Shaping an antibody against a Dictyostelia NADH dehydrogenase

A tyrosine near the target's C-terminus lies where the antibody's heavy and light chains meet, touching both. The target is an NADH dehydrogenase from Dictyostelia, possibly one domain of it, whose helices present hydrophobic side chains alongside charged ones. The binder is an antibody Fv. Every structure and outcome here is a model's prediction, plausible but untested.

Target sequence: MEPYSRAELIVSVDSIWSVCERTMYAFEKCKIDNGNDPQACLKYSVSVAGCTQKIMREITKTCKPELDKAVHCVEENNMRTLKCTKETEELFKCFKTNSFEKLVLLIIDLYKN

Starting antibody: VH: QVQLVQSGAEVKKPGSSVKVSCKASGGSINYRFISWVRQAPGQGLEWMGWIVLHKDTANYAQKFQGRVIITADESSNTAYMELNSLKSEDTAVYYCAKLAIYLDYGPGDEVTLAFDIWGQGTMVTVSS VL: DIVLTQTPLSLPVSLGDQASISCRSSQSLVNKNGNNQLHWYLQKPGQSPKLLIYKASDRDSGVPDRFSGSGSGTDFTLKISRVEAEDLGVYFCSQTTPQLPITFGAGTKLELK

Predicted starting complex, target first:
Amino acid sequence: MEPYSRAELIVSVDSIWSVCERTMYAFEKCKIDNGNDPQACLKYSVSVAGCTQKIMREITKTCKPELDKAVHCVEENNMRTLKCTKETEELFKCFKTNSFEKLVLLIIDLYKN
Amino acid sequence: QVQLVQSGAEVKKPGSSVKVSCKASGGSINYRFISWVRQAPGQGLEWMGWIVLHKDTANYAQKFQGRVIITADESSNTAYMELNSLKSEDTAVYYCAKLAIYLDYGPGDEVTLAFDIWGQGTMVTVSS
Amino acid sequence: DIVLTQTPLSLPVSLGDQASISCRSSQSLVNKNGNNQLHWYLQKPGQSPKLLIYKASDRDSGVPDRFSGSGSGTDFTLKISRVEAEDLGVYFCSQTTPQLPITFGAGTKLELK
């Protein structure tokens, strides 16, 4: 599992949620249903981690400048993303047009033949 | 969370066409797979095809190839299904449904698709 | 086309019973990552289908833990440990392998005796 900084993850939340939302909802529901038992939701936490890793890999490949700008902004502002909405919006826009579109095109190609 | 709202029930004559709309709200469905699935009264579910909104890439089940046209309009966040040359056996509830994309950590570029959100359905009745 | 055969087609139960529904596929549904492309839906009377289980065994958000899915390859089972009134309806299995079209089983009607 590749390590990503807290800043990298925080600025990428919109991108991660845009693809991983069902996995994340499943994990949150499991935590609500099972309290603080770390073993009860392990399957779901592994799925969230896996989905997050794939999205962060794509962002790093195709949106590195936008990622770095957003990371720099939140690090200068005590990890407050609301001070950095322009930078986080530009990152999400980059992801939608470059990384997420590529994922969708891969799925289209997979199902073509 | 996204919601899919479909157009109202329709009564049609054989040989005519129907166009059902599926409007998304509560979020964008750009780059999402929207399918059309029908269910004849008392019967099972039958996939008709899908479109990727914004890309206008559609795939159809071979049974419907040549009779169905699936389209989308990005500005209205709406998908459409048009079924031509209607017959009485086309009487069914028509659903639009969104495919969720499930990624997992592992080798390769495999994904899992499953229908996570369904419209309320549109009854289309074909009778003379 | 991949054929999904569900048994039984009708399953009369009393509230509190355990219920078991089978789905058999004409072809293996395992993808290259070992994930089964088999999903379960419930259609309650007068409603649209709702996702219960994806990848054979993963519960969707909000699905009670009395629902469990199992199986791999061609043979899959949905179990309900204690049937409640809100569980009544028609259960469908469905496959989403790259071999289009997407197909569904004929359904299993879970109904009161």
């Amino acid at each position: 599992m590749e390590p990503y900084s807290r800043a990298e993850l925080i600025v990428s939340v919109d991108s991660i949620w845009s693809v991983c939302e069902r996995t994340m909802y499943a994990f949150e529901k499991c935590k609500i249903d099972n309290g603080n038992d770390p073993q009860a939701c392990l399957k779901y936490s592994v799925s969230v981690a896996g989905c997050t890793q794939k999205i962060m890999r794509e962002i790093t490949k195709t949106c590195k400048p936008e990622l770095d700008k957003a990371v720099h902004c939140v690090e200068e502002n005590n990890m407050r993303t609301l001070k950095c909405t322009k930078e986080t919006e530009e990152l999400f826009k980059c992801f939608k047009t470059n990384s997420f579109e590529k994922l969708v095109l891969l799925i289209i190609d997979l199902y073509k033949n | 969370q996204v919601q899919l709202v479909q157009s109202g029930a329709e009564v049609k004559k054989p040989g005519s066409s129907v166009k059902v709309s599926c409007k998304a709200s509560g979020g964008s469905i750009n780059y999402r797979f929207i399918s059309w699935v029908r269910q004849a009264p008392g019967q099972g579910l039958e996939w008709m095809g899908w479109i990727v909104l914004h890309k206008d890439t559609a795939n159809y089940a071979q049974k419907f190839q040549g009779r169905v046209i699936i389209t989308a309009d990005e500005s209205s966040n709406t998908a459409y299904m048009e079924l031509n040359s209607l017959k009485s056996e086309d009487t069914a509830v028509y659903y639009c449904a969104k495919l969720a994309i499930y990624l997992d950590y592992g080798p390769g570029d495999e994904v899992t698709l499953a229908f996570d959100i369904w419209g309320q359905g549109t009854m289309v009745t074909v009778s003379s | 086309d991949i054929v999904l055969t569900q048994t039984p087609l009708s399953l009369p139960v009393s509230l509190g019973d355990q219920a078991s529904i089978s789905c058999r596929s004409s072809q293996s549904l395992v993808n290259k990552n070992g994930n089964n492309q088999l999903h379960w839906y419930l259609q309650k009377p007068g409603q649209s289908p709702k996702l219960l289980i994806y990848k054979a065994s993963d519960r969707d958000s909000g699905v009670p833990d009395r629902f469990s899915g199992s199986g791999s390859g061609t043979d899959f089972t949905l179990k309900i440990s204690r049937v409640e009134a809100e569980d009544l309806g028609v259960y469908f299995c469905s496959q989403t392998t790259p071999q289009l079209p997407i197909t569904f089983g004929a359904g299993t009607k879970l109904e009161l005796k």

H: and L: mark the heavy and light chains, and unprefixed residues belong to the target. Numbering is sequential along each chain, not an antibody scheme. Each mutant is made from, and compared with, the parent sequence, meaning the best design so far.

Problem: What does L:Pro98→Arg do in CDR-L3?

Solution: The modelled interaction gets weaker. Proline rests against Leu110 and Tyr111, whereas the arginine mutant cannot be placed reliably. In this sequence, the rigid ring may help shape the loop. Proline stays.

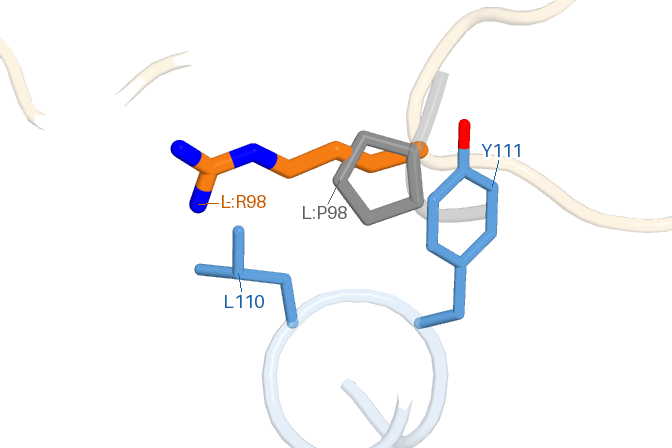
L:Pro98→Arg beside Leu110 and Tyr111, with the old side chain gray, the new one orange and target residues blue. Only one of the repeated predictions is pictured each time, with dashes for its possible hydrogen bonds; only those that persist from model to model count as bonds in the text.

Problem: How does H:Asn30→Gly + H:Gly108→Trp + L:Arg59→Ser fare across three loops?

Solution: The modelled interaction is about unchanged, and the parent sequence stands. H:Gly30 grazes Phe100 as asparagine does, H:Trp108 only brushes Lys54, and L:Ser59 gives up a faint touch on Tyr44. These positions appear peripheral, although H:Thr57 also leaves Ile108.

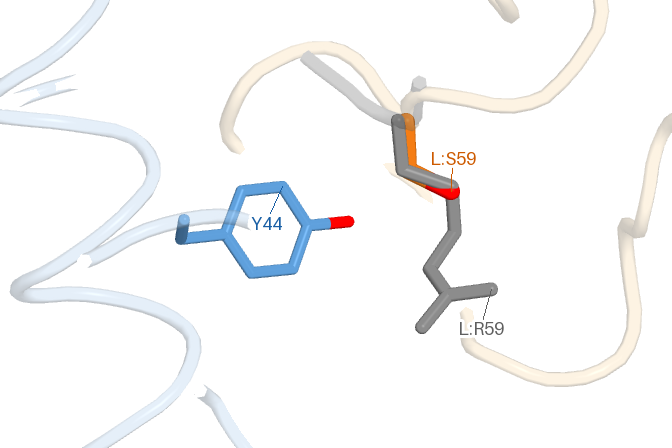
L:Arg59→Ser beside Tyr44.

Problem: What follows from H:Lys55→Met + H:Leu103→Ala + L:Pro98→Val?

Solution: A weaker modelled interaction, so none is kept. In the parent sequence, H:Lys55 forms a salt bridge with Glu101, and H:Leu103 of CDR-H3 nestles among Val19, Cys51 and the target's Leu103. Methionine lacks the charge, alanine the reach, and valine the proline ring. Any could matter, and the mutant's placement is uncertain.

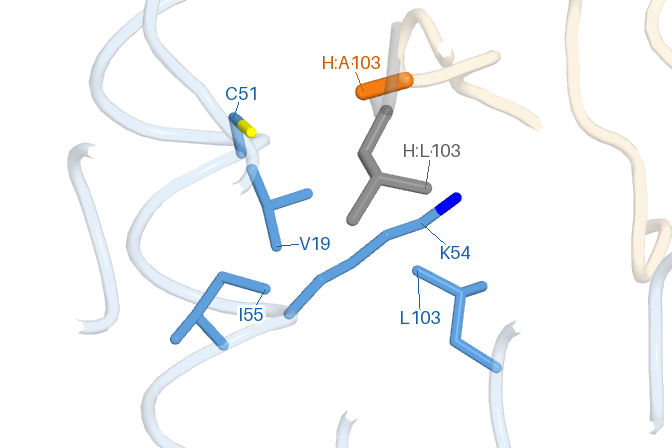
H:Leu103→Ala with the target's Val19, Cys51, Lys54, Ile55 and Leu103.

Problem: What happens with L:Asp58→Trp + L:Thr96→Val, in CDR-L2 and CDR-L3?

Solution: The modelled interaction gets stronger, and both swaps enter the parent sequence. L:Trp58 trades a salt bridge to Lys43 for packing against Lys43 and Ser47, while L:Arg59 gains a backbone hydrogen bond to Tyr44. L:Val96 loses threonine's backbone hydrogen bond to Tyr111. The broad indole ring plausibly outweighs the lost polar contacts, but neither swap is tested alone.

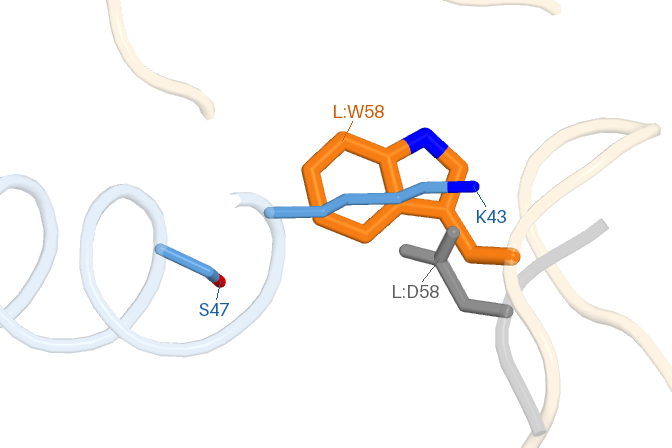
L:Asp58→Trp beside Lys43 and Ser47.

Problem: Where does H:Asn30→Leu + H:Leu113→Ile + L:Pro98→Ser lead?

Solution: To a weaker modelled interaction, and the mutant is dropped. H:Ile113 still meets Tyr111, but small, polar L:Ser98 scarcely reaches it or Leu110, and H:Val111 leaves Ile107. Hydrogen bonds gained elsewhere apparently fail to repay the lost packing.

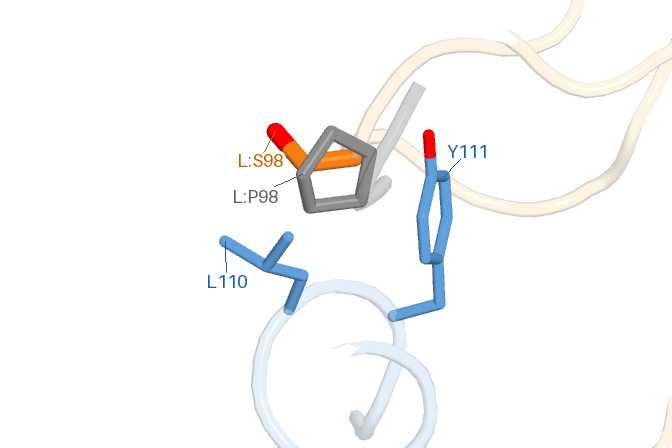
L:Pro98→Ser beside Leu110 and Tyr111.

Problem: What would you expect of H:Trp50→Ile in CDR-H2?

Solution: The modelled interaction becomes far weaker. Tryptophan lies against Tyr111, and with isoleucine no dependable arrangement emerges. Both are hydrophobic, so the tyrosine probably needs a large, flat partner. Tryptophan stays.

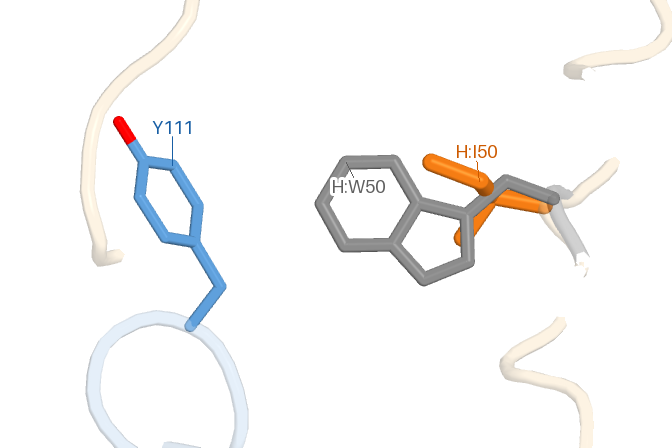
H:Trp50→Ile beside Tyr111, with the mutant laid onto the earlier design's pose.

Problem: How about H:Gly108→Asp in CDR-H3?

Solution: This swap strengthens the modelled interaction and is kept. Both residues make a backbone hydrogen bond to Lys54, so the contacts do not explain the gain. Negative charge near a lysine may help, as may a less flexible loop.

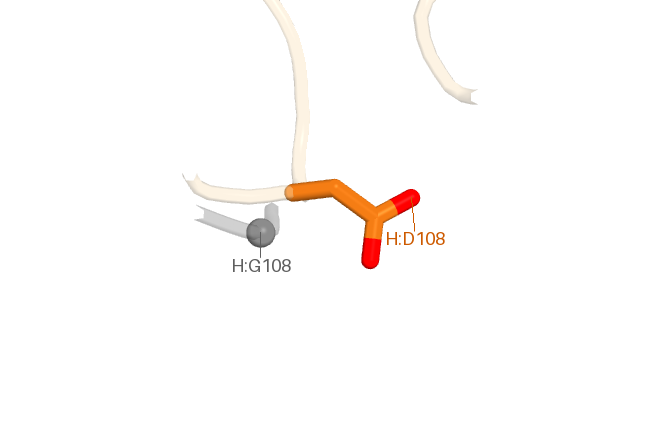
H:Gly108→Asp, with no target residue close enough to be drawn.

Problem: What comes of H:Tyr31→Gly + H:Asp109→Gln?

Solution: A far weaker modelled interaction, so both are discarded. H:Tyr31 of CDR-H1 covers Phe100 and Glu101, while H:Asp109 merely skims Lys54, Arg57 and Leu110. The mutant has no trustworthy placement. Losing the ring is the likelier cause, though a charge disappears too.

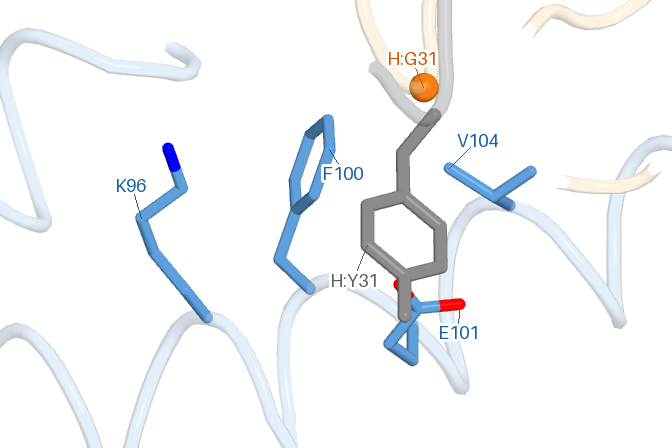
H:Tyr31→Gly with Lys96, Phe100, Glu101 and Val104.

Problem: What does the framework swap L:Tyr54→Ser do?

Solution: It weakens the modelled interaction and is set aside. Tyrosine lightly touches Thr23, Ala26 and Tyr44, and serine holds none of them. Nearby, CDR-L2 loses backbone hydrogen bonds to Lys43 and Tyr44, and L:Trp58 leaves Lys43, suggesting that the ring props up this loop.

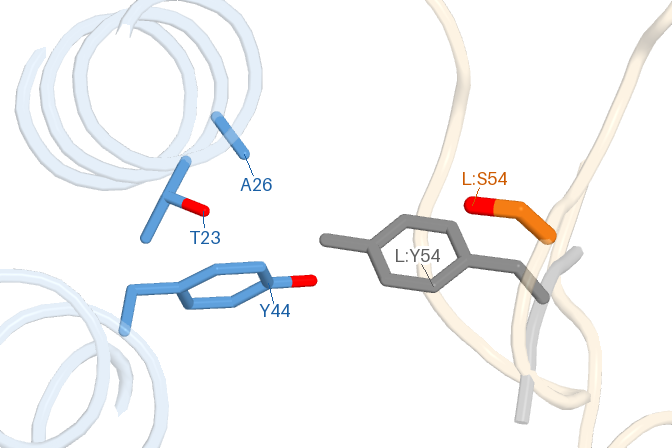
L:Tyr54→Ser with Thr23, Ala26 and Tyr44.

Problem: How does H:Thr57→Ile + H:Tyr102→Phe + H:Leu103→Ile compare?

Solution: The modelled interaction gets weaker, leaving the parent sequence in place. H:Ile57 retains Ile108 and H:Phe102 retains Arg22. H:Ile103 keeps most of leucine's partners but misses Ile55, so branching nearer the backbone may fit less well, though the other swaps could contribute.

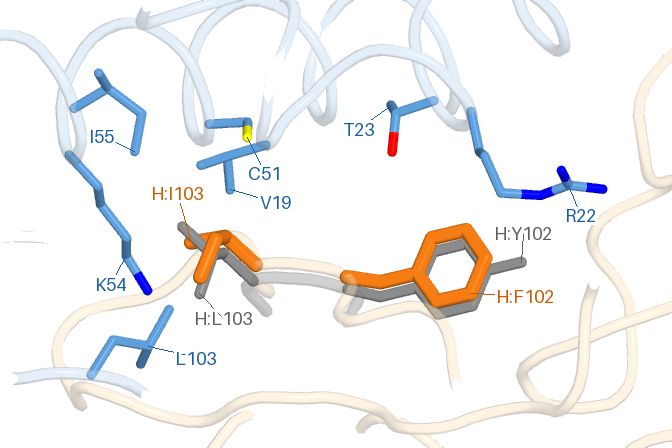
H:Leu103→Ile + H:Tyr102→Phe with the target's Val19, Arg22, Cys51, Ile55 and Leu103.

Problem: What is the effect of H:Val111→Ile + L:Ser61→Met?

Solution: The modelled interaction grows stronger, and both carry forward. In CDR-H3, isoleucine keeps Ile107 and extends to Leu106. In CDR-L2, methionine takes serine's place against Tyr25. Extra nonpolar surface may help at either position, as may a new salt bridge from H:Asp108 to Lys61, despite like-charged Glu58 nearby.

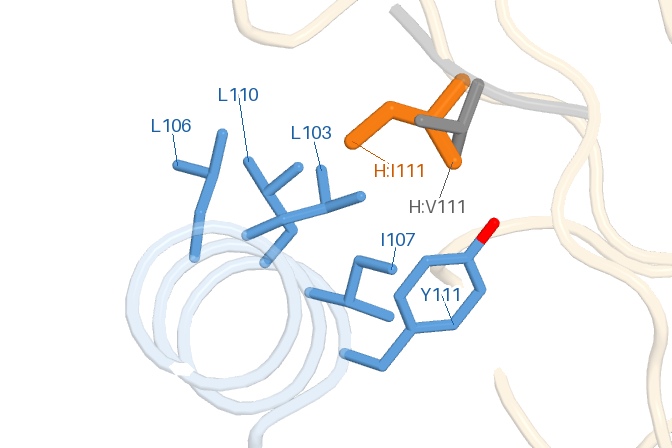
H:Val111→Ile with the target's Leu103, Leu106, Ile107, Leu110 and Tyr111.

Problem: What do you predict for H:Asn59→Tyr + H:Tyr102→Met + L:Pro98→Arg?

Solution: Together they strengthen the modelled interaction and join the parent sequence. H:Tyr59 has no lasting target contact, H:Met102 lies along Arg22 without tyrosine's hydrogen bond, and L:Arg98 meets Tyr111 as proline does. These contacts explain little, although elsewhere H:Asp104 gains a hydrogen bond to Ser47. The same arginine swap hurts the starting antibody, so its effect seems to depend on context, or its companions compensate.

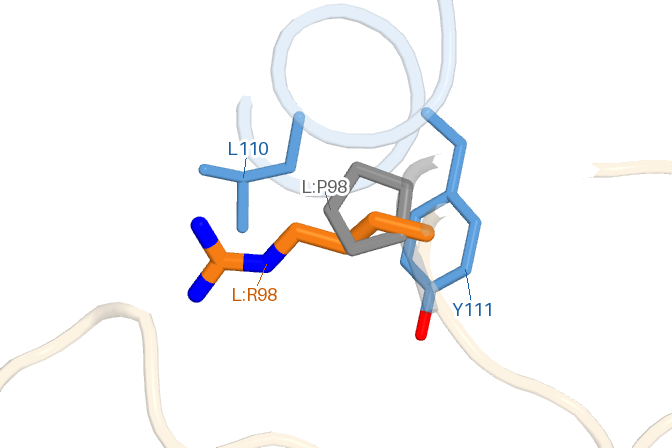
L:Pro98→Arg beside Leu110 and Tyr111.

Problem: What results from H:Arg32→Lys + H:Asp104→Gly + H:Asp109→Gly?

Solution: The modelled interaction weakens sharply, and none is adopted. H:Lys32 still touches Phe100. H:Gly104 has only a backbone hydrogen bond to Ser47, losing the packing there and the bond to Lys54, while H:Gly109 lets go of Leu110. The added glycines may also leave CDR-H3 too floppy.

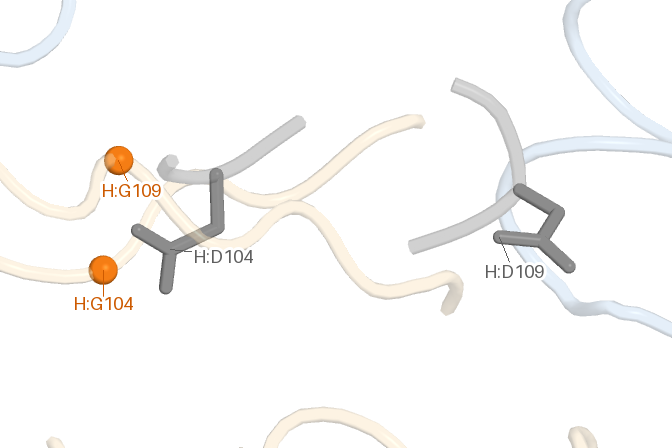
H:Asp104→Gly + H:Asp109→Gly, with the old binder laid onto the new pose and no target residue close enough to be drawn.

Problem: How does H:Asp104→His + H:Tyr105→Asn + L:Met61→Leu turn out?

Solution: The modelled interaction is far weaker, so the parent sequence remains. There, H:Asp104 bonds to Ser47, H:Tyr105 covers Val46 and Gly50, and L:Met61 leans on Glu21 and Tyr25. The mutant's position is too uncertain to show which change matters most.

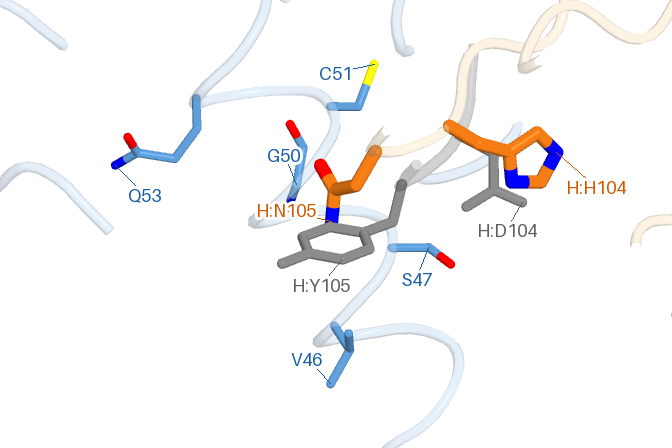
H:Asp104→His + H:Tyr105→Asn with Val46, Ser47, Gly50, Cys51 and Gln53.

Problem: What does H:Val52→Thr + H:His54→Leu do in CDR-H2?

Solution: The pair weakens the modelled interaction and is dropped. Histidine hardly reaches Glu101, whereas leucine settles against Glu101, Val104 and Leu105. H:Thr52, however, keeps Ile108 but loses Val104, and its hydroxyl may suit this hydrophobic patch poorly.

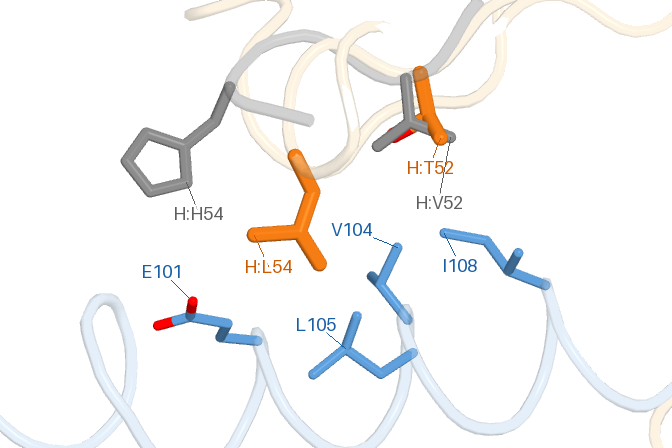
H:Val52→Thr + H:His54→Leu with Glu101, Val104, Leu105 and Ile108.

Problem: What happens with H:Arg32→Met + H:His54→Leu?

Solution: The modelled interaction gets stronger, and both are kept. Leucine again meets Glu101, Val104 and Leu105, and H:Lys55 gains Ile108, while H:Met32 gives up arginine's contact with Phe100. Leucine's packing plausibly helps, though it is never tested alone. H:Val52 loses Val104 here too, so that loss by itself is unlikely to explain the previous mutant.

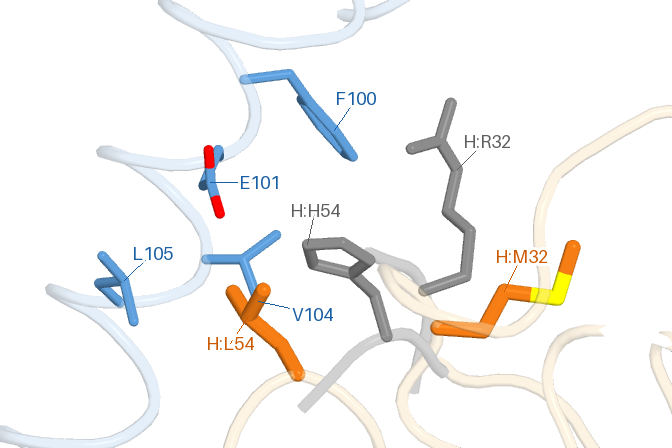
H:His54→Leu + H:Arg32→Met with Phe100, Glu101, Val104 and Leu105.

This mutant is the best design overall, with a confidently predicted interface and a modelled interaction far stronger than the starting antibody's.

Final antibody: VH: QVQLVQSGAEVKKPGSSVKVSCKASGGSINYMFISWVRQAPGQGLEWMGWIVLLKDTAYYAQKFQGRVIITADESSNTAYMELNSLKSEDTAVYYCAKLAIMLDYGPDDEITLAFDIWGQGTMVTVSS VL: DIVLTQTPLSLPVSLGDQASISCRSSQSLVNKNGNNQLHWYLQKPGQSPKLLIYKASWRDMGVPDRFSGSGSGTDFTLKISRVEAEDLGVYFCSQVTRQLPITFGAGTKLELK

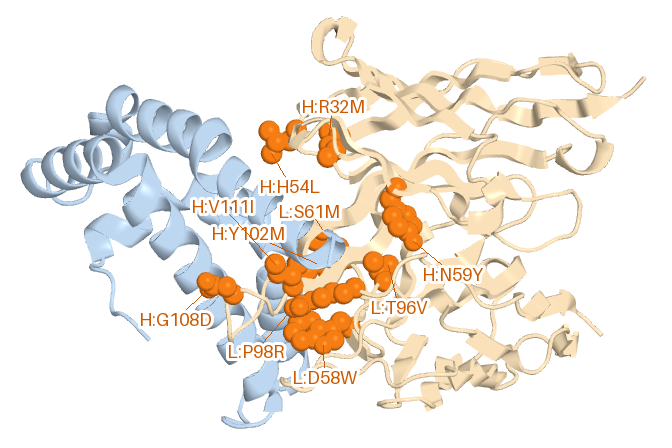
The whole final complex, with the target pale blue, the binder pale orange and side chains that differ from the start as orange spheres.

What, then, does this target want? Along its C-terminal helix, the predictions favor aromatic and aliphatic cover: H:Trp50 on Tyr111, H:Tyr31 on Phe100, and H:Phe33, H:Val52, H:Leu54, H:Ile101, H:Ile111 and H:Leu113 over the surface formed by Val104, Leu105, Ile107 and Ile108.

On the other helices, they favor H:Leu103 reaching between Val19, Cys51 and Ile55, a hydrogen-bonding H:Asp104 at Ser47, and a bulky L:Trp58 with L:Tyr54 retained nearby. Acidic side chains answer the basic ones, with H:Asp108 pairing with Arg57 in the final model, and H:Asp116 and L:Asp60 with Arg22.

The predictions argue against shrinking H:Trp50 or L:Tyr54. Less directly, since those swaps come in groups, they also discourage stripping H:Tyr31, shortening or rebranching H:Leu103, making H:Val52 polar, and replacing H:Asp104 or H:Asp109.